# Nanobody variants against Sequestosome-1

The starting design is a 118-residue nanobody (VHH) that sits against a helix and nearby loops of Sequestosome-1, an autophagy receptor. All structures here are predicted, and every reported effect rests on a computed assessment of the interface, not on a measurement.

Target sequence: GPHMSLTVKAYLLGKEDAAREIRRFSFCCSPEPEAEAEAAAGPGPCERLLSRVAALFPALRPGGFQAHYRAERGDLVAFSSDEELTMAMSYVKDDIFRIYIKEK

Starting design: EVQLVESGGGLVQPGGSLTLSCAASGSVSSIFVTSWYRQAPGKKRELVAGIDFAGVTGFMDSVKGRFTISRDNAKNSVYLQMNSLRAEDTAVYYCAALAVSDSSKKYWGQGTLVTVSS

Predicted complex (target, then binder):
């Protein structure tokens, strides 16, 4: 199967959207074959991504934050579903998928 | 290095349908996301739809329920099925691919014109 991984740079935002903490990780995309993945009981890609974020930032709790991507006009757009993640990844322009995390 | 060729654009009446095709060649195994953008005269380019390596699709709100996106891995092609077309869908449609092999790069096709008009 294809060997794909996307570098993610996650910015934990604080007051006035200033970055308080920045972490990098690889989002691996070579799971089980697509047909088996459709039948699997495991979490979808967005839940997997957000679980990695929660594990990497000590200040965060699962469900206690909202992830965003930066759209073409520079505005932050929230995402929380697999479909929204597909749109977010479409905005990647260089080799890094940048996401912005706000605590709830 | 990925090359993308769009086809299927044309003139169609409101309420009509078109299928756009995006054929990829070159290092196609590295494509992580294939997306469709459109740009109408005087407007900024906007993301319309995407499909990722796992087949997960996404759409802008104004096209949900009218457009679908699919992939044929045997032909290295992605299709945008556009139904119930409206005048505001008139635009040049661009296929784009995010490739993530040795360095991430975004590749663009040259665009295909869709005109929805009586």
């Amino acid at each position: 199967g294809p060997h794909m991984s996307l570098t993610v740079k996650a910015y934990l935002l604080g007051k006035e959207d200033a970055a308080r903490e920045i972490r990098r990780f690889s989002f691996c995309c070579s799971p089980e074959p697509e047909a088996e993945a459709e039948a699997a009981a495991g979490p979808g890609p967005c839940e997997r991504l957000l679980s990695r974020v929660a594990a990497l930032f000590p200040a965060l709790r699962p469900g206690g934050f909202q992830a965003h991507y930066r759209a073409e006009r520079g505005d932050l757009v929230a995402f929380s579903s697999d479909e929204e993640l597909t749109m977010a990844m479409s905005y990647v322009k260089d080799d890094i998928f940048r996401i912005y995390i706000k605590e709830k | 290095e990925v090359q993308l060729v769009e086809s299927g654009g044309g003139l169609v009446q409101p309420g009509g349908s078109l299928t756009l095709s995006c054929a990829a060649s070159g290092s196609v195994s590295s494509i992580f996301v294939t997306s469709w953008y459109r740009q109408a005269p005087g407007k900024k380019r906007e993301l319309v739809a995407g499909i990722d390596f796992a087949g997960v699709t996404g759409f802008m709100d104004s096209v949900k329920g009218r457009f679908t996106i699919s992939r044929d891995n045997a032909k290295n092609s992605v299709y945008l099925q556009m139904n119930s077309l409206r005048a505001e869908d008139t635009a040049v449609y661009y296929c784009a691919a995010l490739a993530v092999s040795d360095s991430s790069k975004k590749y663009w096709g040259q665009g295909t014109l869709v005109t929805v008009s009586s």

Numbering is sequential along each chain, with no antibody scheme. The binder's S35, Y37 and K106 hydrogen-bond to target S90, while its D52 and V56 bond to target T86 on the same helix. Binder V33 and L47 also rest on this helix. To one side, binder F32 lies against target M4, L6, C29 and M89, and CDR3 reaches target M4, V92 and D95.

Each design is compared with the parent, meaning the best design so far.

## T57Y

Q: Binder T57, in CDR2, only grazes target E83 and T86. What does a tyrosine do there?

A: Predicted affinity is lower, and the mutation is dropped. The design has no reliable pose, but the ring may be too bulky this close to the helix.

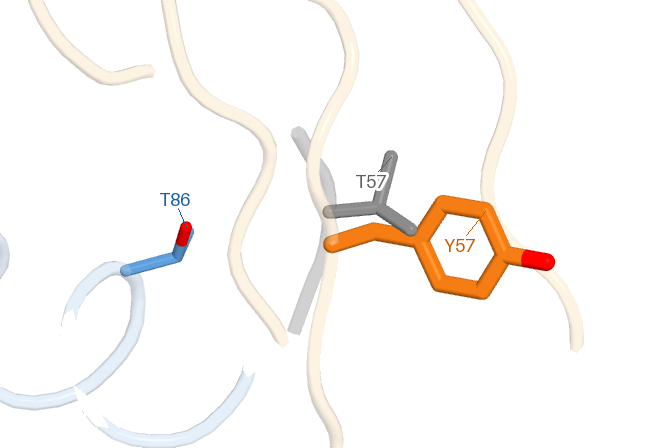
T57Y beside target T86, with the old side chain gray, the new one orange and the target blue. Dashes in these pictures mark polar contacts in a single prediction; the description keeps to bonds found in a majority of the models.

## D52S

Q: In CDR2, D52 hydrogen-bonds to target T86 and leans on target M89. How does serine compare?

A: It underperforms in silico, so D52 stays. The binder's placement becomes uncertain. Serine is shorter and uncharged, and may not reach the threonine hydroxyl.

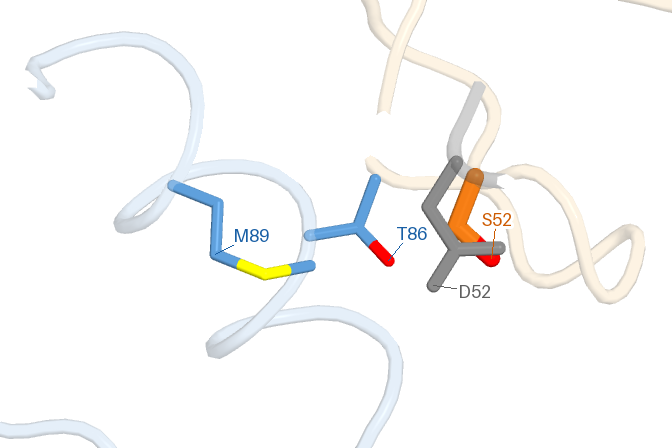
D52S with target T86 and M89.

## S35A

Q: The binder's S35, in CDR1, forms a hydrogen bond with target S90. What if it becomes alanine?

A: The modelled interface deteriorates, and serine is kept. No dependable pose emerges, but alanine differs only in lacking the hydroxyl, so losing that bond is the likely cause.

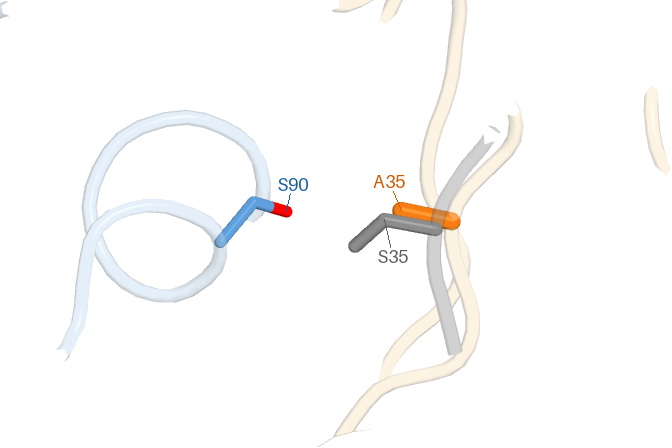
S35A with target S90.

## T57N+F59Y

Q: In CDR2, T57 skims target E83 and T86, and F59 skims target M87. What do asparagine and tyrosine bring?

A: Predicted affinity is about the same, and the parent stands. Both new residues keep the same faint contacts, which suggests that modest polar changes matter little at this edge.

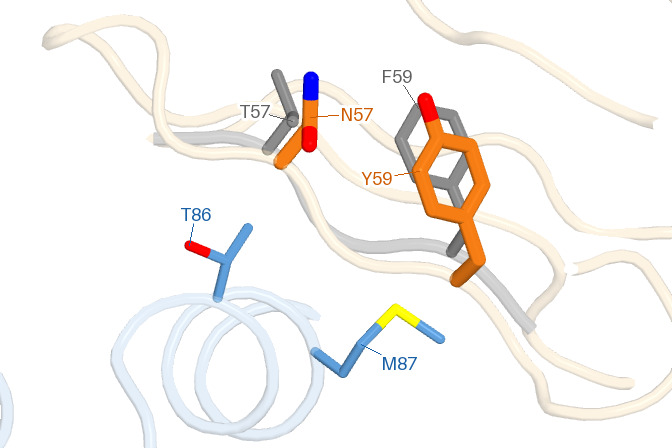
T57N+F59Y with target T86 and M87.

## S104K

Q: S104, in CDR3, rests against target D95. How does lysine fare in its place?

A: The mutation is expected to reduce affinity and is set aside. A salt bridge to the aspartate looks plausible on paper, yet no trustworthy pose results. The position may lack room for a long side chain.

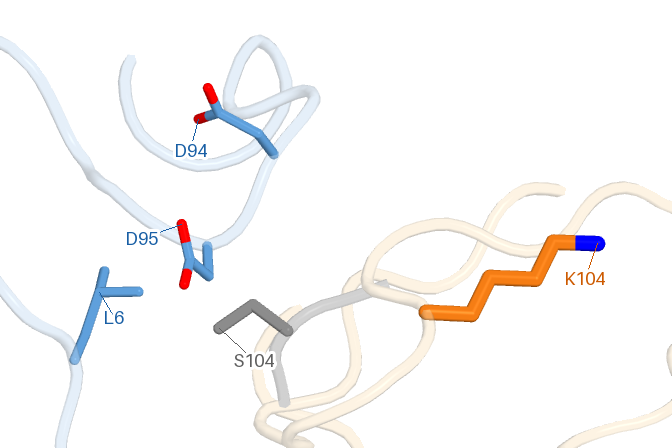
S104K laid onto the parent's pose, with target L6, D94 and D95.

## S29E+K106I

Q: CDR1's S29 brushes target M4, and CDR3's K106 hydrogen-bonds to the backbone of target S90. What follows from glutamate and isoleucine?

A: The modelled interface deteriorates sharply, and neither is kept. The pose is unresolved. Isoleucine's side chain cannot donate a hydrogen bond as lysine's can, a plausible cause, though S29E may contribute.

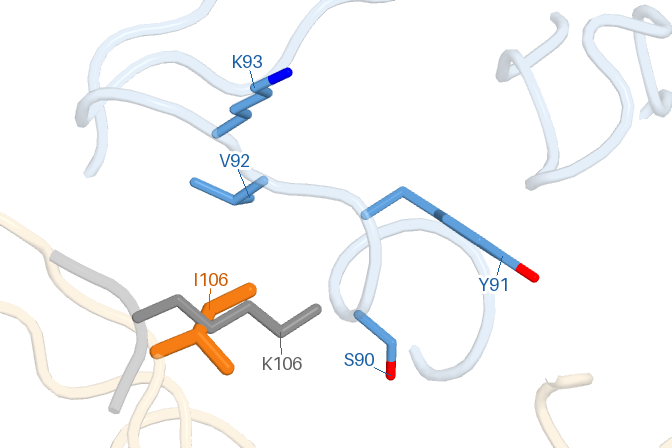
K106I with target S90, Y91, V92 and K93.

## F59Y

Q: Binder F59 makes only glancing contact with target M87. What does tyrosine do on its own?

A: The design ties with the parent in silico, and F59 remains. Tyrosine meets the methionine just as lightly, so its hydroxyl probably finds no useful partner.

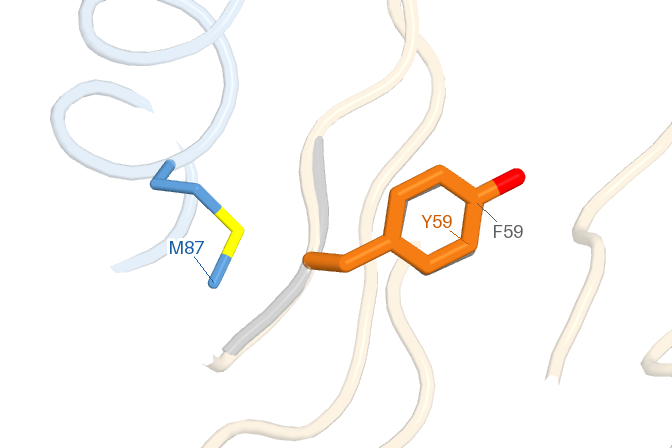
F59Y with target M87.

## L98W+S104R

Q: In CDR3, L98 lies against target V92 and S104 against target D95. What happens with tryptophan and arginine?

A: Predicted affinity is far lower, and both are discarded. The binder cannot be placed with confidence. Two much larger side chains may crowd CDR3 off the target, but their effects cannot be separated.

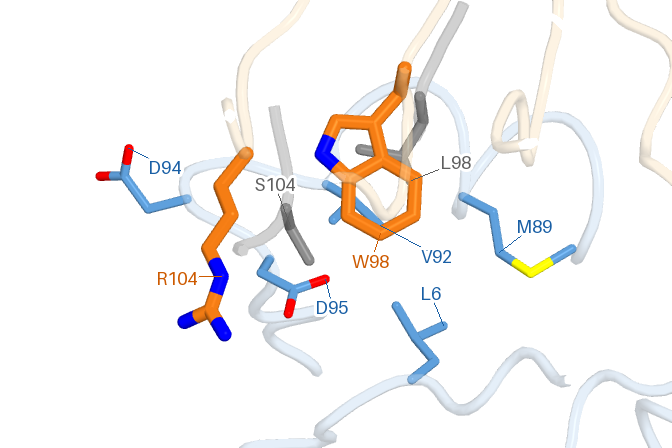
L98W+S104R with target L6, M89, V92, D94 and D95.

## I51L

Q: I51, in CDR2, scarcely reaches target T86. How does its isomer leucine compare?

A: It underperforms by a wide margin in silico, so I51 stays. There is no reliable pose, and so faint a contact does not explain the loss. Isoleucine's shape may support CDR2 from within the nanobody.

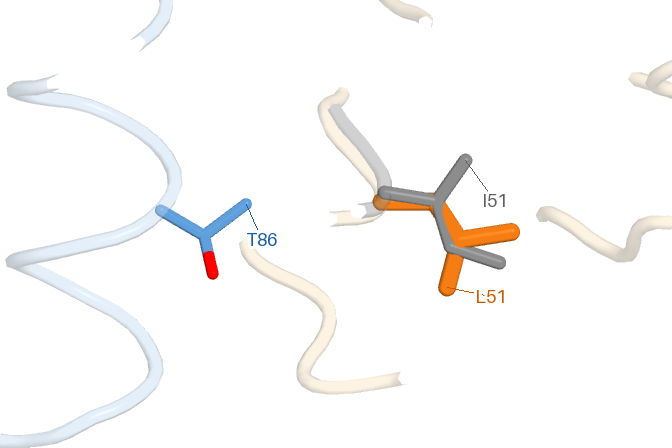
I51L laid onto the parent's pose, with target T86.

## F32L+T57S

Q: CDR1's F32 nestles among target M4, L6, C29 and M89, while CDR2's T57 grazes target E83 and T86. What do leucine and serine change?

A: The modelled interface improves greatly, and this design becomes the parent. Both residues keep the same partners. Binder F53 gains contact with target S30, and binder V33 loses contact with target S90. Leucine may fit the hydrophobic patch more comfortably than a rigid ring, although neither mutation is tested alone.

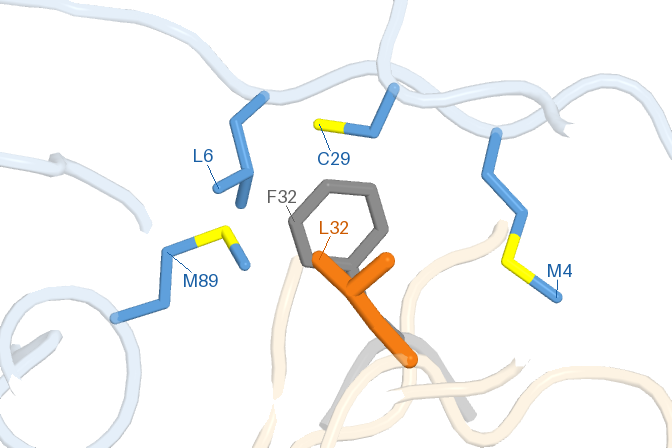
F32L with target M4, L6, C29 and M89.

## S104A

Q: In this parent, S104 touches target D95 and shares a backbone hydrogen bond with it. What does alanine do?

A: It is expected to enhance affinity and is carried forward. Both interactions persist, so the contacts do not explain the gain. A backbone bond needs no serine hydroxyl, and a methyl group may be cheaper to bury.

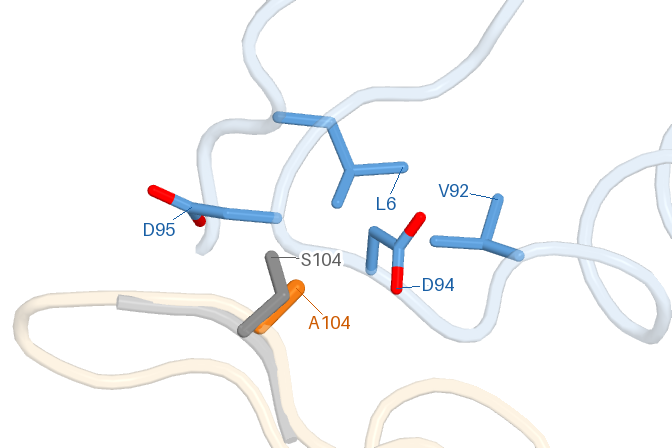
S104A with target L6, V92, D94 and D95.

## L98V+V100T

Q: CDR3 sets L98 against target V92 and V100 against target M4. How do valine and threonine, respectively, fare?

A: The pair underperforms in silico and is dropped. Binder V98 touches target S90 and V92, but binder T100 only brushes target M4 and D95. The binder's L32 also leaves target M4, and its A104 and K106 lose backbone bonds to target D95 and V92. One shorter and one more polar side chain probably unsettle the loop.

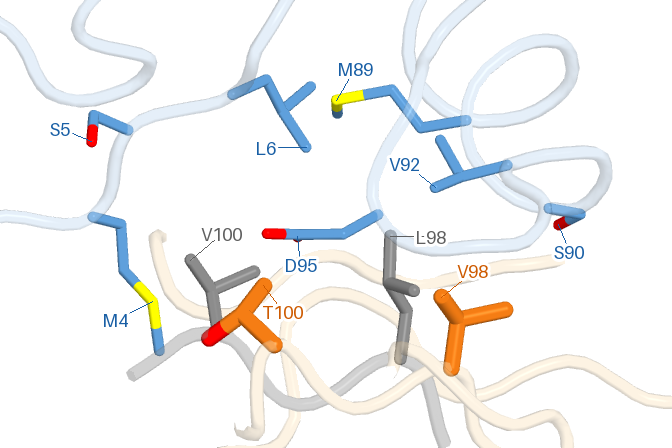
L98V+V100T with target M4, S5, L6, M89, S90, V92 and D95.

## V33W

Q: V33, in CDR1, sits against target M89. What if it becomes tryptophan?

A: Predicted affinity is much lower, and valine stays. No convincing pose is found. The large indole probably has no room between the binder and the helix.

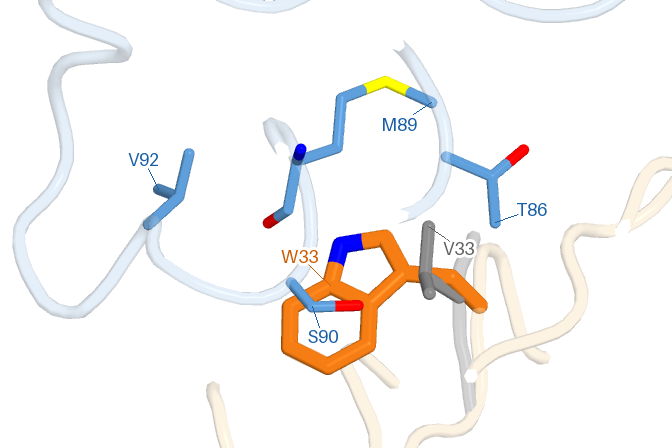
V33W laid onto the parent's pose, with target T86, M89, S90 and V92.

## L32V+V33S

Q: Binder L32 now contacts target M4, L6 and C29, and its neighbour V33 contacts target M89. What comes of valine and serine there?

A: The modelled interface deteriorates severely, so the parent is unchanged. Binder V32 misses target L6, and binder S33 hardly meets target T86 and M89. Binder V100 and K106 each lose a contact, while its D52 and F53 gain some. Together, the smaller residues likely leave the hydrophobic patch underfilled.

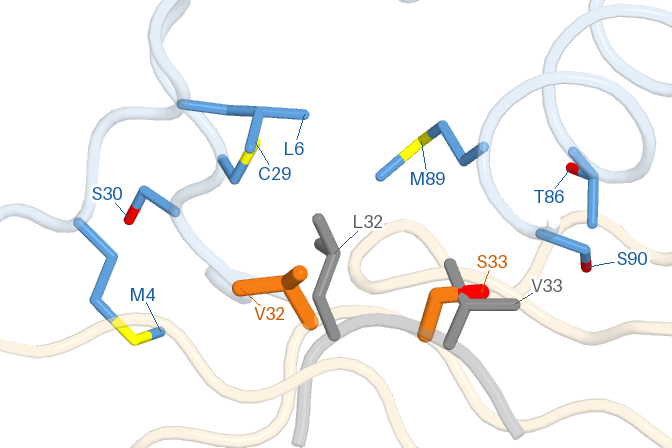
L32V+V33S with target M4, L6, C29, S30, T86, M89 and S90.

## F53N

Q: In the parent, CDR2's F53 leans on target S30. How does asparagine compare?

A: It outperforms phenylalanine in silico and joins the parent. N53 only skims target M4 and S30, so added contact is not the reason. A small amide may suit this partly polar edge better than a large hydrophobic ring.

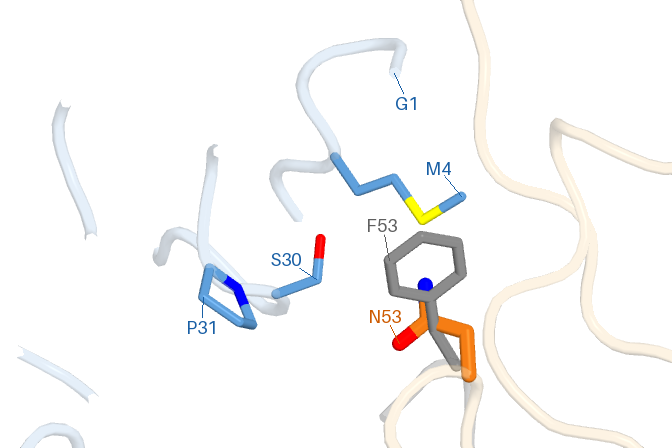
F53N with target G1, M4, S30 and P31.

## S29N+F59P

Q: Binder S29 and F59 lightly touch target M4 and M87, respectively. What do asparagine and proline do?

A: The pair is expected to reduce affinity and is not kept. Binder N29 still grazes target M4, while binder P59 has no lasting contact. Binder M60 now meets target M87, and binder L32 loses target L6. Proline may distort the backbone, though its effect is not isolated.

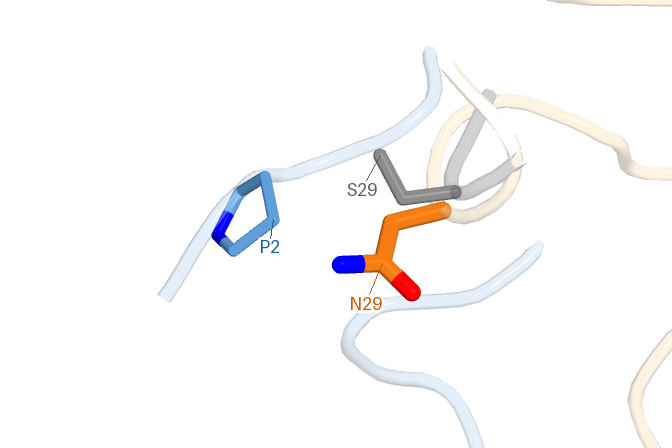
S29N with target P2.

## V56I

Q: V56, in CDR2, lies against target D82 and E83 and makes a backbone hydrogen bond to target T86. What does isoleucine change?

A: Predicted affinity is essentially unchanged, and valine is retained. Isoleucine keeps those interactions and also reaches target P45, a contact that seems too peripheral to matter.

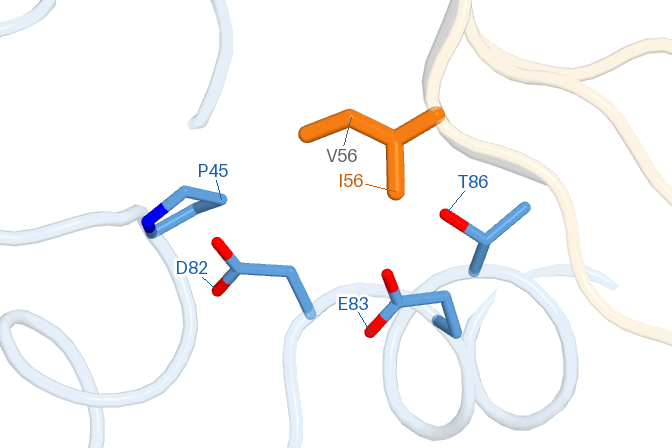
V56I with target P45, D82, E83 and T86.

## The final design and what this target favors

The best design is F32L+F53N+T57S+S104A, which far outperforms the start in silico and has a confidently predicted interface.

Final design: EVQLVESGGGLVQPGGSLTLSCAASGSVSSILVTSWYRQAPGKKRELVAGIDNAGVSGFMDSVKGRFTISRDNAKNSVYLQMNSLRAEDTAVYYCAALAVSDSAKKYWGQGTLVTVSS

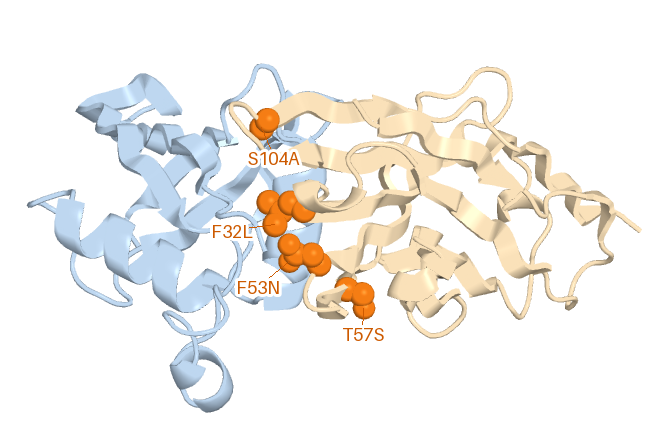
The final complex, with the target pale blue, the binder pale orange and side chains that differ from the start as orange spheres.

The predictions favor a binder that surrounds target S90 with hydrogen bonds from its S35, Y37 and K106, and holds target T86 through a backbone bond from its V56. Aspartate is preferred to serine at binder position 52.

Around this polar centre, they favor medium-sized aliphatic side chains on the binder: L32 against target M4, L6 and C29, V33 against target M89, L98 against target V92, and V100 against target M4. Framework L47 covers target M87, S90 and Y91, though like Y37 it is never varied. Elsewhere on the binder, alanine suits position 104 and asparagine suits 53, while 56, 57 and 59 tolerate conservative changes.

The predictions disfavor bulk at binder positions 33, 57 and 104, loss of the hydroxyl at 35, and even leucine at 51. Paired mutations also argue, less directly, against shrinking the hydrophobic residues or making them polar, against replacing K106, and against tryptophan at 98 or proline at 59.